Target, a GntR family transcriptional regulator: MSVVDAVRADIVQGVLQPGTRITEAALAERYGVSRVPVREALRGLEAEGFVESRPNVGSRVAEIPFDEADDLFAVREALEISTARRAAGRARARFGGGGGEGGGAGATAGGADDDWHRVRQSLEQLLDEGDAAVVAGDLDRLVDLNERFHIGIAELSRSRTLATLLRQLSRKIEWLYALDEFSRGKRLWPDHRVILAAIDAGDADRAAELMGRHVRESRVGYLGRTAPAEVVEQLRAAPVPTAGGAA

Starting design, a 90-residue minibinder: MTEEEKKLQRMANRAQYIAKQVIKNAREVVGTGDSEANRRRKRELSAELKERKEIILALLDEIEASGLSEEKFRQLQDLKDEILDLEDKL

The binder meets the site with two helices. Helix 1 lies across target residues Gln13 to Pro18, Asp140, Leu179 and Phe182, and reaches Arg225 to Ala227. Helix 2 mainly faces the target stretch from Gly224 to Arg236.

Everything said about binding comes from a predicted interface, so structures and outcomes alike are computed, not measured. Each step edits the best binder so far, called the reference, and is compared with it.

## Step 1: Leu45

Q: Leu45, on binder helix 2, only grazes target Gly224. What follows from changing Leu45 to Asp?

A: The edit is expected to reduce affinity and is dropped. The variant has no reliable placement on the target, perhaps because a carboxylate sits poorly beside backbone carbonyls.

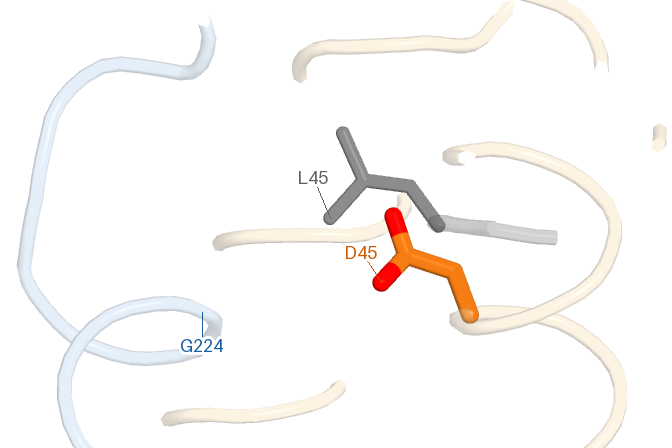
Leu45 to Asp near target Gly224, with the old side chain gray, the new one orange and target residues blue. In every panel, a dashed line is a polar contact in that particular model; the text counts only contacts that most of the models share.

## Step 2: Glu48

Q: Glu48, on binder helix 2, forms salt bridges with target Arg184 and Arg225 and rests against the latter. How does Glu48 to Phe fare?

A: The calculation strongly favors it, and it becomes the reference. Phe48 lies against target Gly224 and Arg225, while binder Glu51 and Arg52 gain salt bridges to target Arg225 and Asp180, respectively. The ring probably supplies broad packing while its neighbors take over the charge pairing.

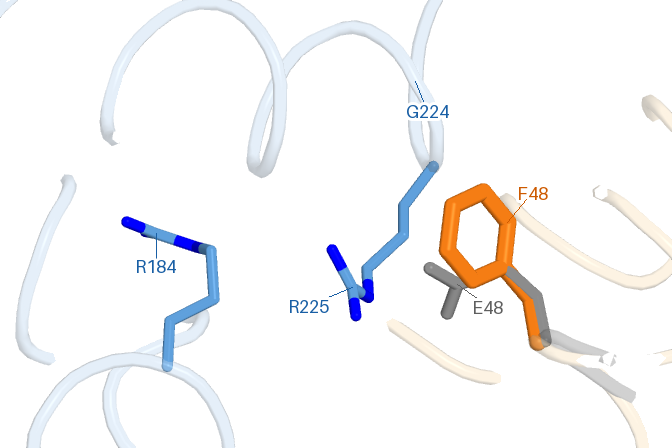
Glu48 to Phe, with target Arg184, Gly224 and Arg225.

## Step 3: Asn13

Q: On helix 1, binder Asn13 hydrogen-bonds to the backbone of target Gly14. It also touches target Gln17 and bonds to it through its own backbone. What does Asn13 to Leu do?

A: It is expected to hurt, so Asn13 stays. Leucine still touches Gln17, but the hydrogen bonds disappear, as does a salt bridge from binder Lys7 to target Asp138. This loop seems to need a polar partner.

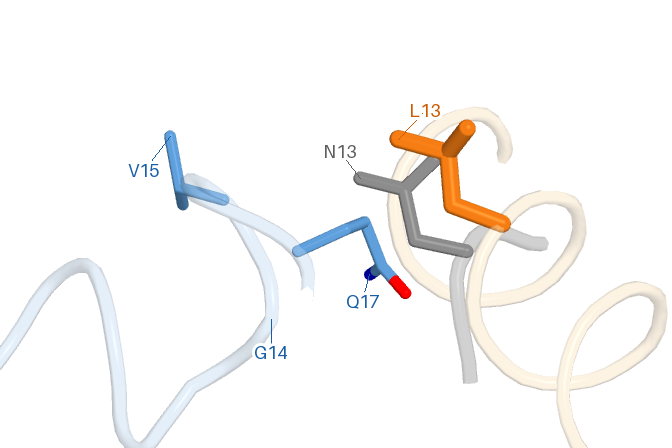
Asn13 to Leu, with target Gly14, Val15 and Gln17.

## Step 4: Ile18

Q: Binder Ile18, on helix 1, sits against target Leu179 and Asp180. What happens with Ile18 to Lys?

A: Predicted affinity falls sharply, and the reference stands. No dependable complex emerges. Burying a charge beside Leu179 likely costs more than pairing with Asp180 could repay.

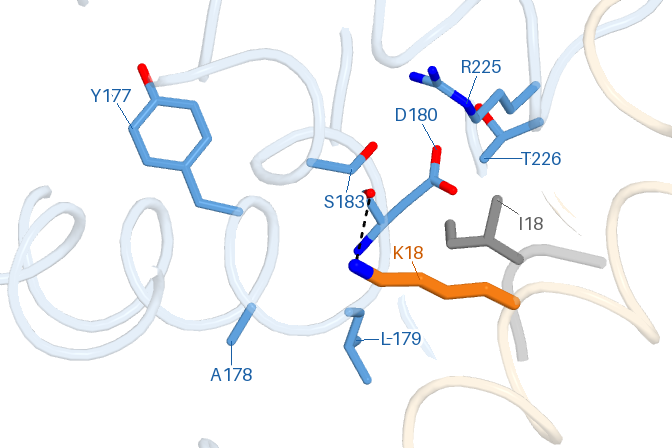
Ile18 to Lys, with target residues including Leu179, Asp180, Arg225 and Thr226.

## Step 5: Glu44 and Phe48

Q: On binder helix 2, Glu44 pairs with target Arg236, and Phe48 covers target Gly224 and Arg225. What comes of combining Glu44 to Tyr with Phe48 to Ala?

A: The pair is heavily disfavored by the calculation, and neither edit is kept. The binder's position becomes uncertain. Losing the salt bridge, the ring's packing or both could be responsible.

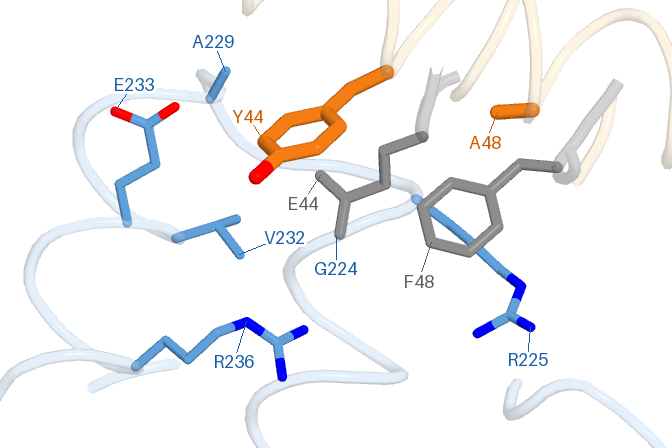
Glu44 to Tyr and Phe48 to Ala, with target residues including Gly224, Arg225 and Arg236.

## Step 6: Arg14

Q: Arg14, on binder helix 1, forms a salt bridge with target Asp140, bonds to the backbone of target Gln13 and touches target Ala178. How does Arg14 to Gln compare?

A: It is expected to reduce affinity greatly and is set aside. Glutamine bonds to the Ala178 backbone and touches target Ala178 and Leu179, but the Gln13 and Asp140 links vanish, along with binder Lys7's salt bridge. A shorter, neutral side chain apparently cannot replace arginine's reach and charge.

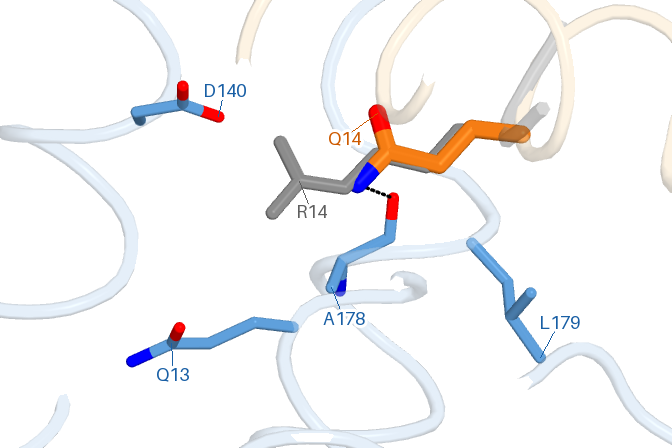
Arg14 to Gln, with target Gln13, Asp140, Ala178 and Leu179.

## Step 7: Arg14 again

Q: Binder Arg14 still links target Gln13, Asp140 and Ala178. What about a hydrophobic edit, Arg14 to Leu?

A: This is expected to hurt badly, so arginine remains. The model finds no convincing arrangement. With both glutamine and leucine falling short, the charged, hydrogen-bonding tip looks like the important feature.

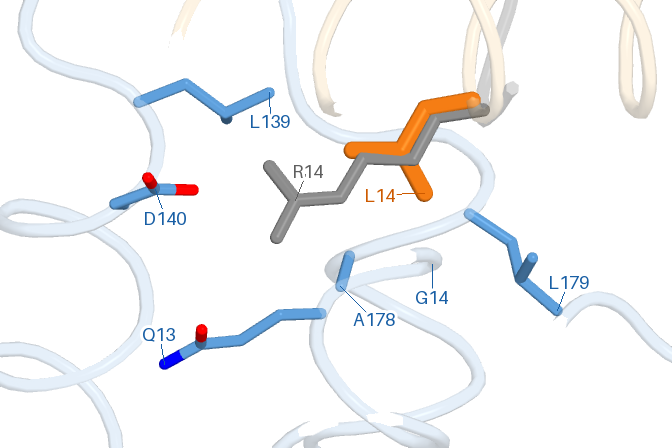
Arg14 to Leu, with target residues including Gln13, Asp140 and Ala178.

## Step 8: Lys7 and Met11

Q: On binder helix 1, Lys7 pairs with target Asp138 and Met11 touches target Phe182. What is the effect of Lys7 to Asn with Met11 to Trp?

A: Predicted affinity is essentially unchanged, and the reference is retained. Asn7 merely brushes target Asp140, while Trp11 contacts target Leu139 and Phe182. Added packing may offset the lost salt bridge, though neither edit is tested alone.

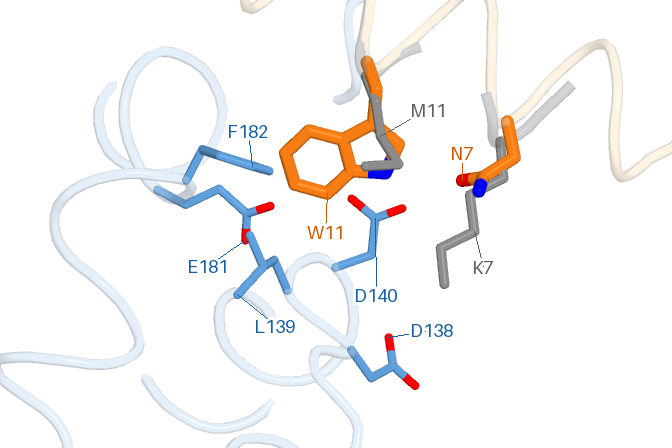
Lys7 to Asn and Met11 to Trp, with target residues including Asp138, Leu139 and Phe182.

## Step 9: Phe48

Q: Binder Phe48 lies over target Gly224 and Arg225. How does the calculation judge Phe48 to Leu?

A: It strongly disfavors the edit, and Phe48 stays. No trustworthy binding geometry results. Hydrophobicity alone seems insufficient: a flat ring probably covers the glycine backbone and the arginine better than a smaller, branched side chain.

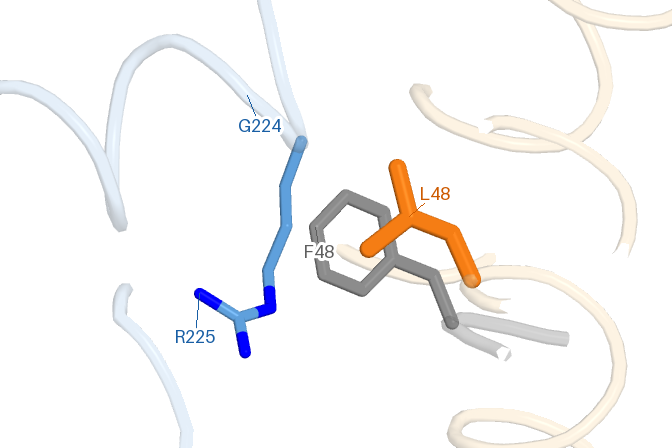
Phe48 to Leu, with target Gly224 and Arg225.

## Step 10: Glu51

Q: Glu51, on binder helix 2, forms a salt bridge with target Arg225. Where does Glu51 to Trp lead?

A: A large loss of affinity is expected, and the edit is discarded. The variant cannot be placed with confidence. Plausibly Arg225 needs its acidic partner, or the bulky indole does not fit.

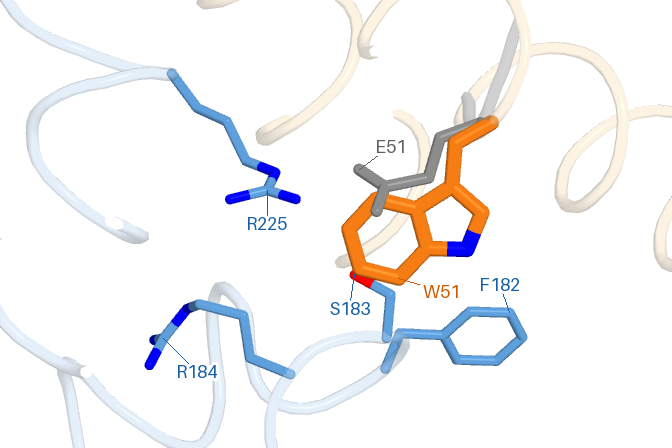
Glu51 to Trp laid onto the reference's pose, with target Phe182, Ser183, Arg184 and Arg225.

## Step 11: Val22

Q: Binder Val22 leans on target Arg225 from helix 1. What does Val22 to Asn change?

A: It is expected to hurt considerably, so valine is kept. Asn22 hardly reaches Arg225. Binder Asn25, Arg52 and Ile55 also lose their respective contacts with target Ala227, Asp180 and Phe182. Valine's nonpolar contact may help seat both helices.

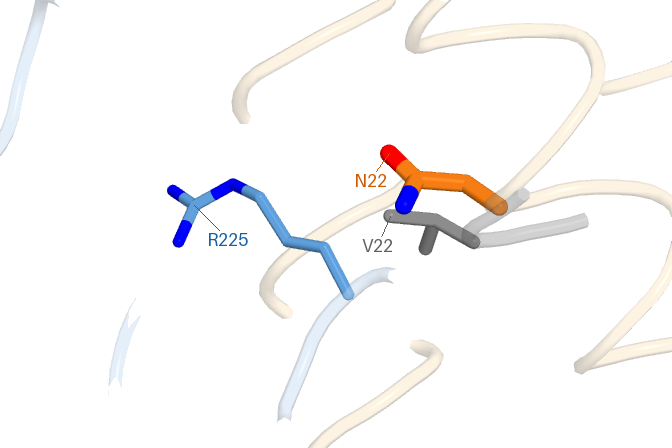
Val22 to Asn, with target Arg225.

## Step 12: Ile18 again

Q: Binder Ile18 contacts target Leu179 and Asp180. How does Ile18 to Met turn out?

A: The edit is expected to enhance affinity and joins the reference. Met18 touches target Asp180, Tyr222, Arg225 and Thr226, although binder Arg52 loses its salt bridge to Asp180. Methionine is long and flexible like lysine, but presumably fills this space without the cost of burying a charge.

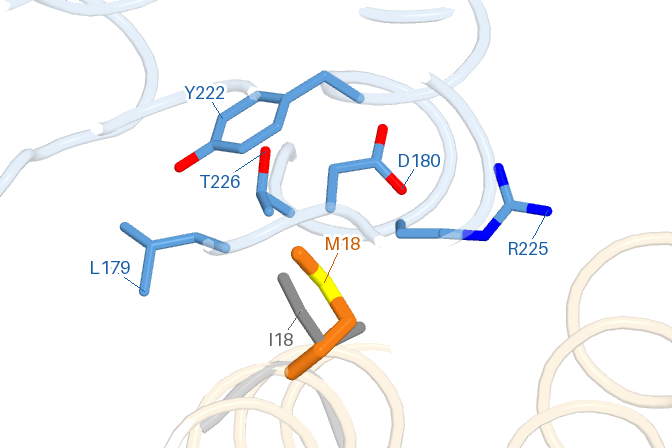
Ile18 to Met, with target Leu179, Asp180, Tyr222, Arg225 and Thr226.

## Step 13: Leu45 and Lys72

Q: Binder Leu45 skims target Gly224, and Lys72, on binder helix 3, just reaches target Gln17. What results from Leu45 to Arg with Lys72 to His?

A: The calculation disfavors the pair, and neither carries forward. His72 makes no lasting contact. Arg45 touches target Ala229 and bonds to the backbone of target Gly224 and Ala227, while binder Arg41 loses those same bonds and pairs with target Glu233. The arginines may compete for one site, but a cost from His72 cannot be excluded.

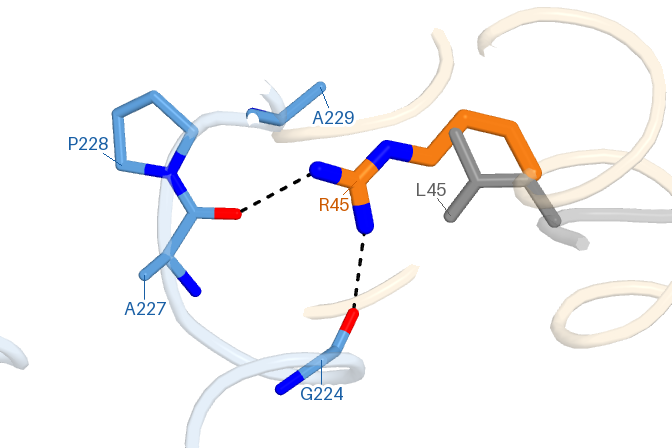
Leu45 to Arg, with target Gly224, Ala227, Pro228 and Ala229.

## Step 14: Arg41

Q: From helix 2, binder Arg41 bonds to the backbone of target Gly224 and Ala227 and touches target Ala229. What does Arg41 to Ile bring?

A: It is expected to reduce affinity steeply, leaving the reference as it is. Ile41 rests on target Ala229 and Glu233 without the backbone bonds. Binder Met18 also loses target Tyr222, and binder Asn25 its bond to target Thr226. Arginine likely anchors this region by donating hydrogen bonds to carbonyls at a helix end.

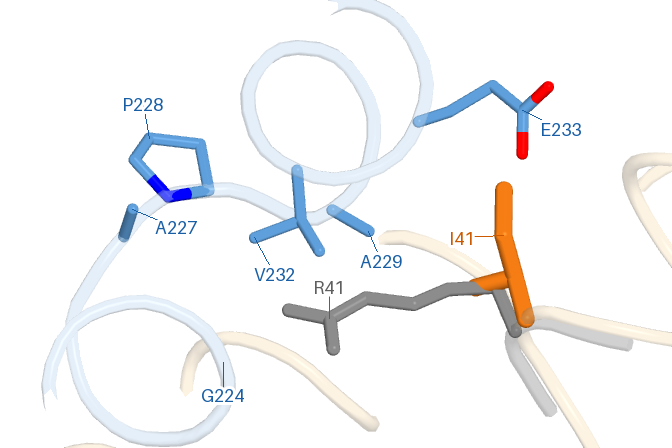
Arg41 to Ile, with target residues including Gly224, Ala227, Ala229 and Glu233.

## Step 15: Lys7

Q: Binder Lys7 forms a salt bridge with target Asp138. How does Lys7 to Leu fare?

A: The edit is expected to hurt and is not adopted. Leu7 makes only glancing contact with target Asp140. The lost charge pair is the likely cause, consistent with the possible trade-off in step 8.

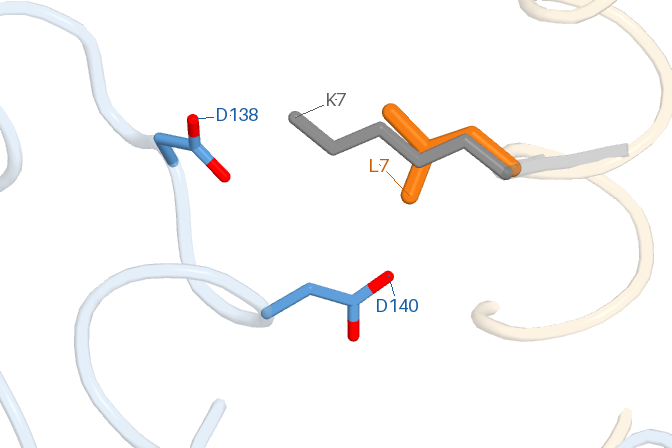
Lys7 to Leu, with target Asp138 and Asp140.

## Step 16: Gln9 and Met11

Q: In the current reference, neither Gln9 nor Met11 on binder helix 1 touches the target consistently. What happens with Gln9 to Phe and Met11 to Tyr?

A: Together they are expected to help, giving a new reference. Phe9 only brushes target Val15. Tyr11 nestles against target Leu139, Asp140 and Phe182 and bonds to the backbone of Leu139 and Asp140, while binder Arg14 gains contact with target Gly14. A ring bearing a hydroxyl may suit this partly polar patch, but the gain cannot be assigned to either edit alone.

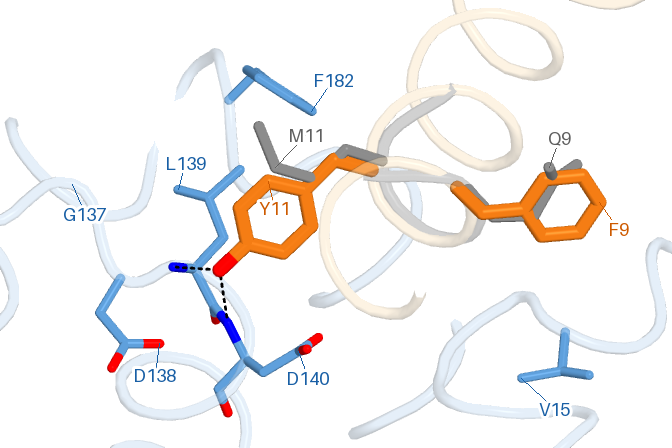
Gln9 to Phe and Met11 to Tyr, with target residues including Val15, Leu139, Asp140 and Phe182.

## What the predictions favor

The best design overall carries Gln9 to Phe, Met11 to Tyr, Ile18 to Met and Glu48 to Phe, and is predicted to bind far better than the start.

Its sequence: MTEEEKKLFRYANRAQYMAKQVIKNAREVVGTGDSEANRRRKRELSAFLKERKEIILALLDEIEASGLSEEKFRQLQDLKDEILDLEDKL

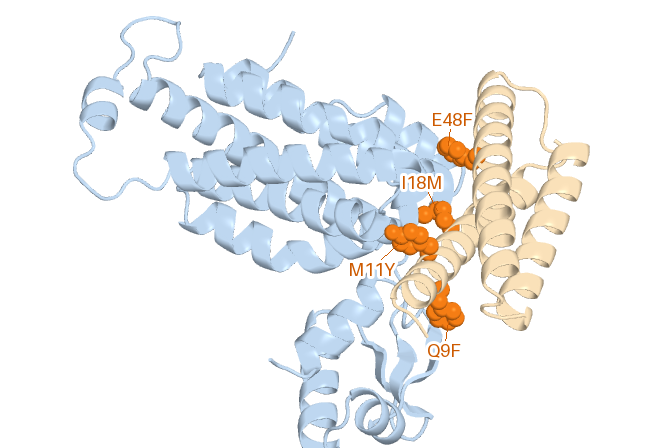
The whole final complex, with the target pale blue, the binder pale orange and side chains that differ from the start as orange spheres.

On binder helix 1, the predictions favor polar partners for the target's loops: Lys7 for Asp138, Arg14 for Asp140, and Asn13 for Gly14 and Gln17. Further along, they favor nonpolar side chains, with flexible Met18 reaching from target Leu179 to Tyr222 and Val22 resting on target Arg225. Binder Tyr11 adds packing and backbone bonds, though it is tested only alongside Phe9.

On binder helix 2, they favor Arg41 for the target backbone at Gly224 and Ala227, an aromatic ring at position 48 against target Gly224 and Arg225, and Glu51 to balance that arginine's charge.

The calculations argue against charge at binder position 18 and probably 45, a polar residue at 22, and a smaller aliphatic one at 48. They also disfavor trading salt bridges or backbone hydrogen bonds for hydrophobic bulk. The exception is position 48, where the ring finds a surface to cover and a neighboring glutamate takes over the pairing with target Arg225.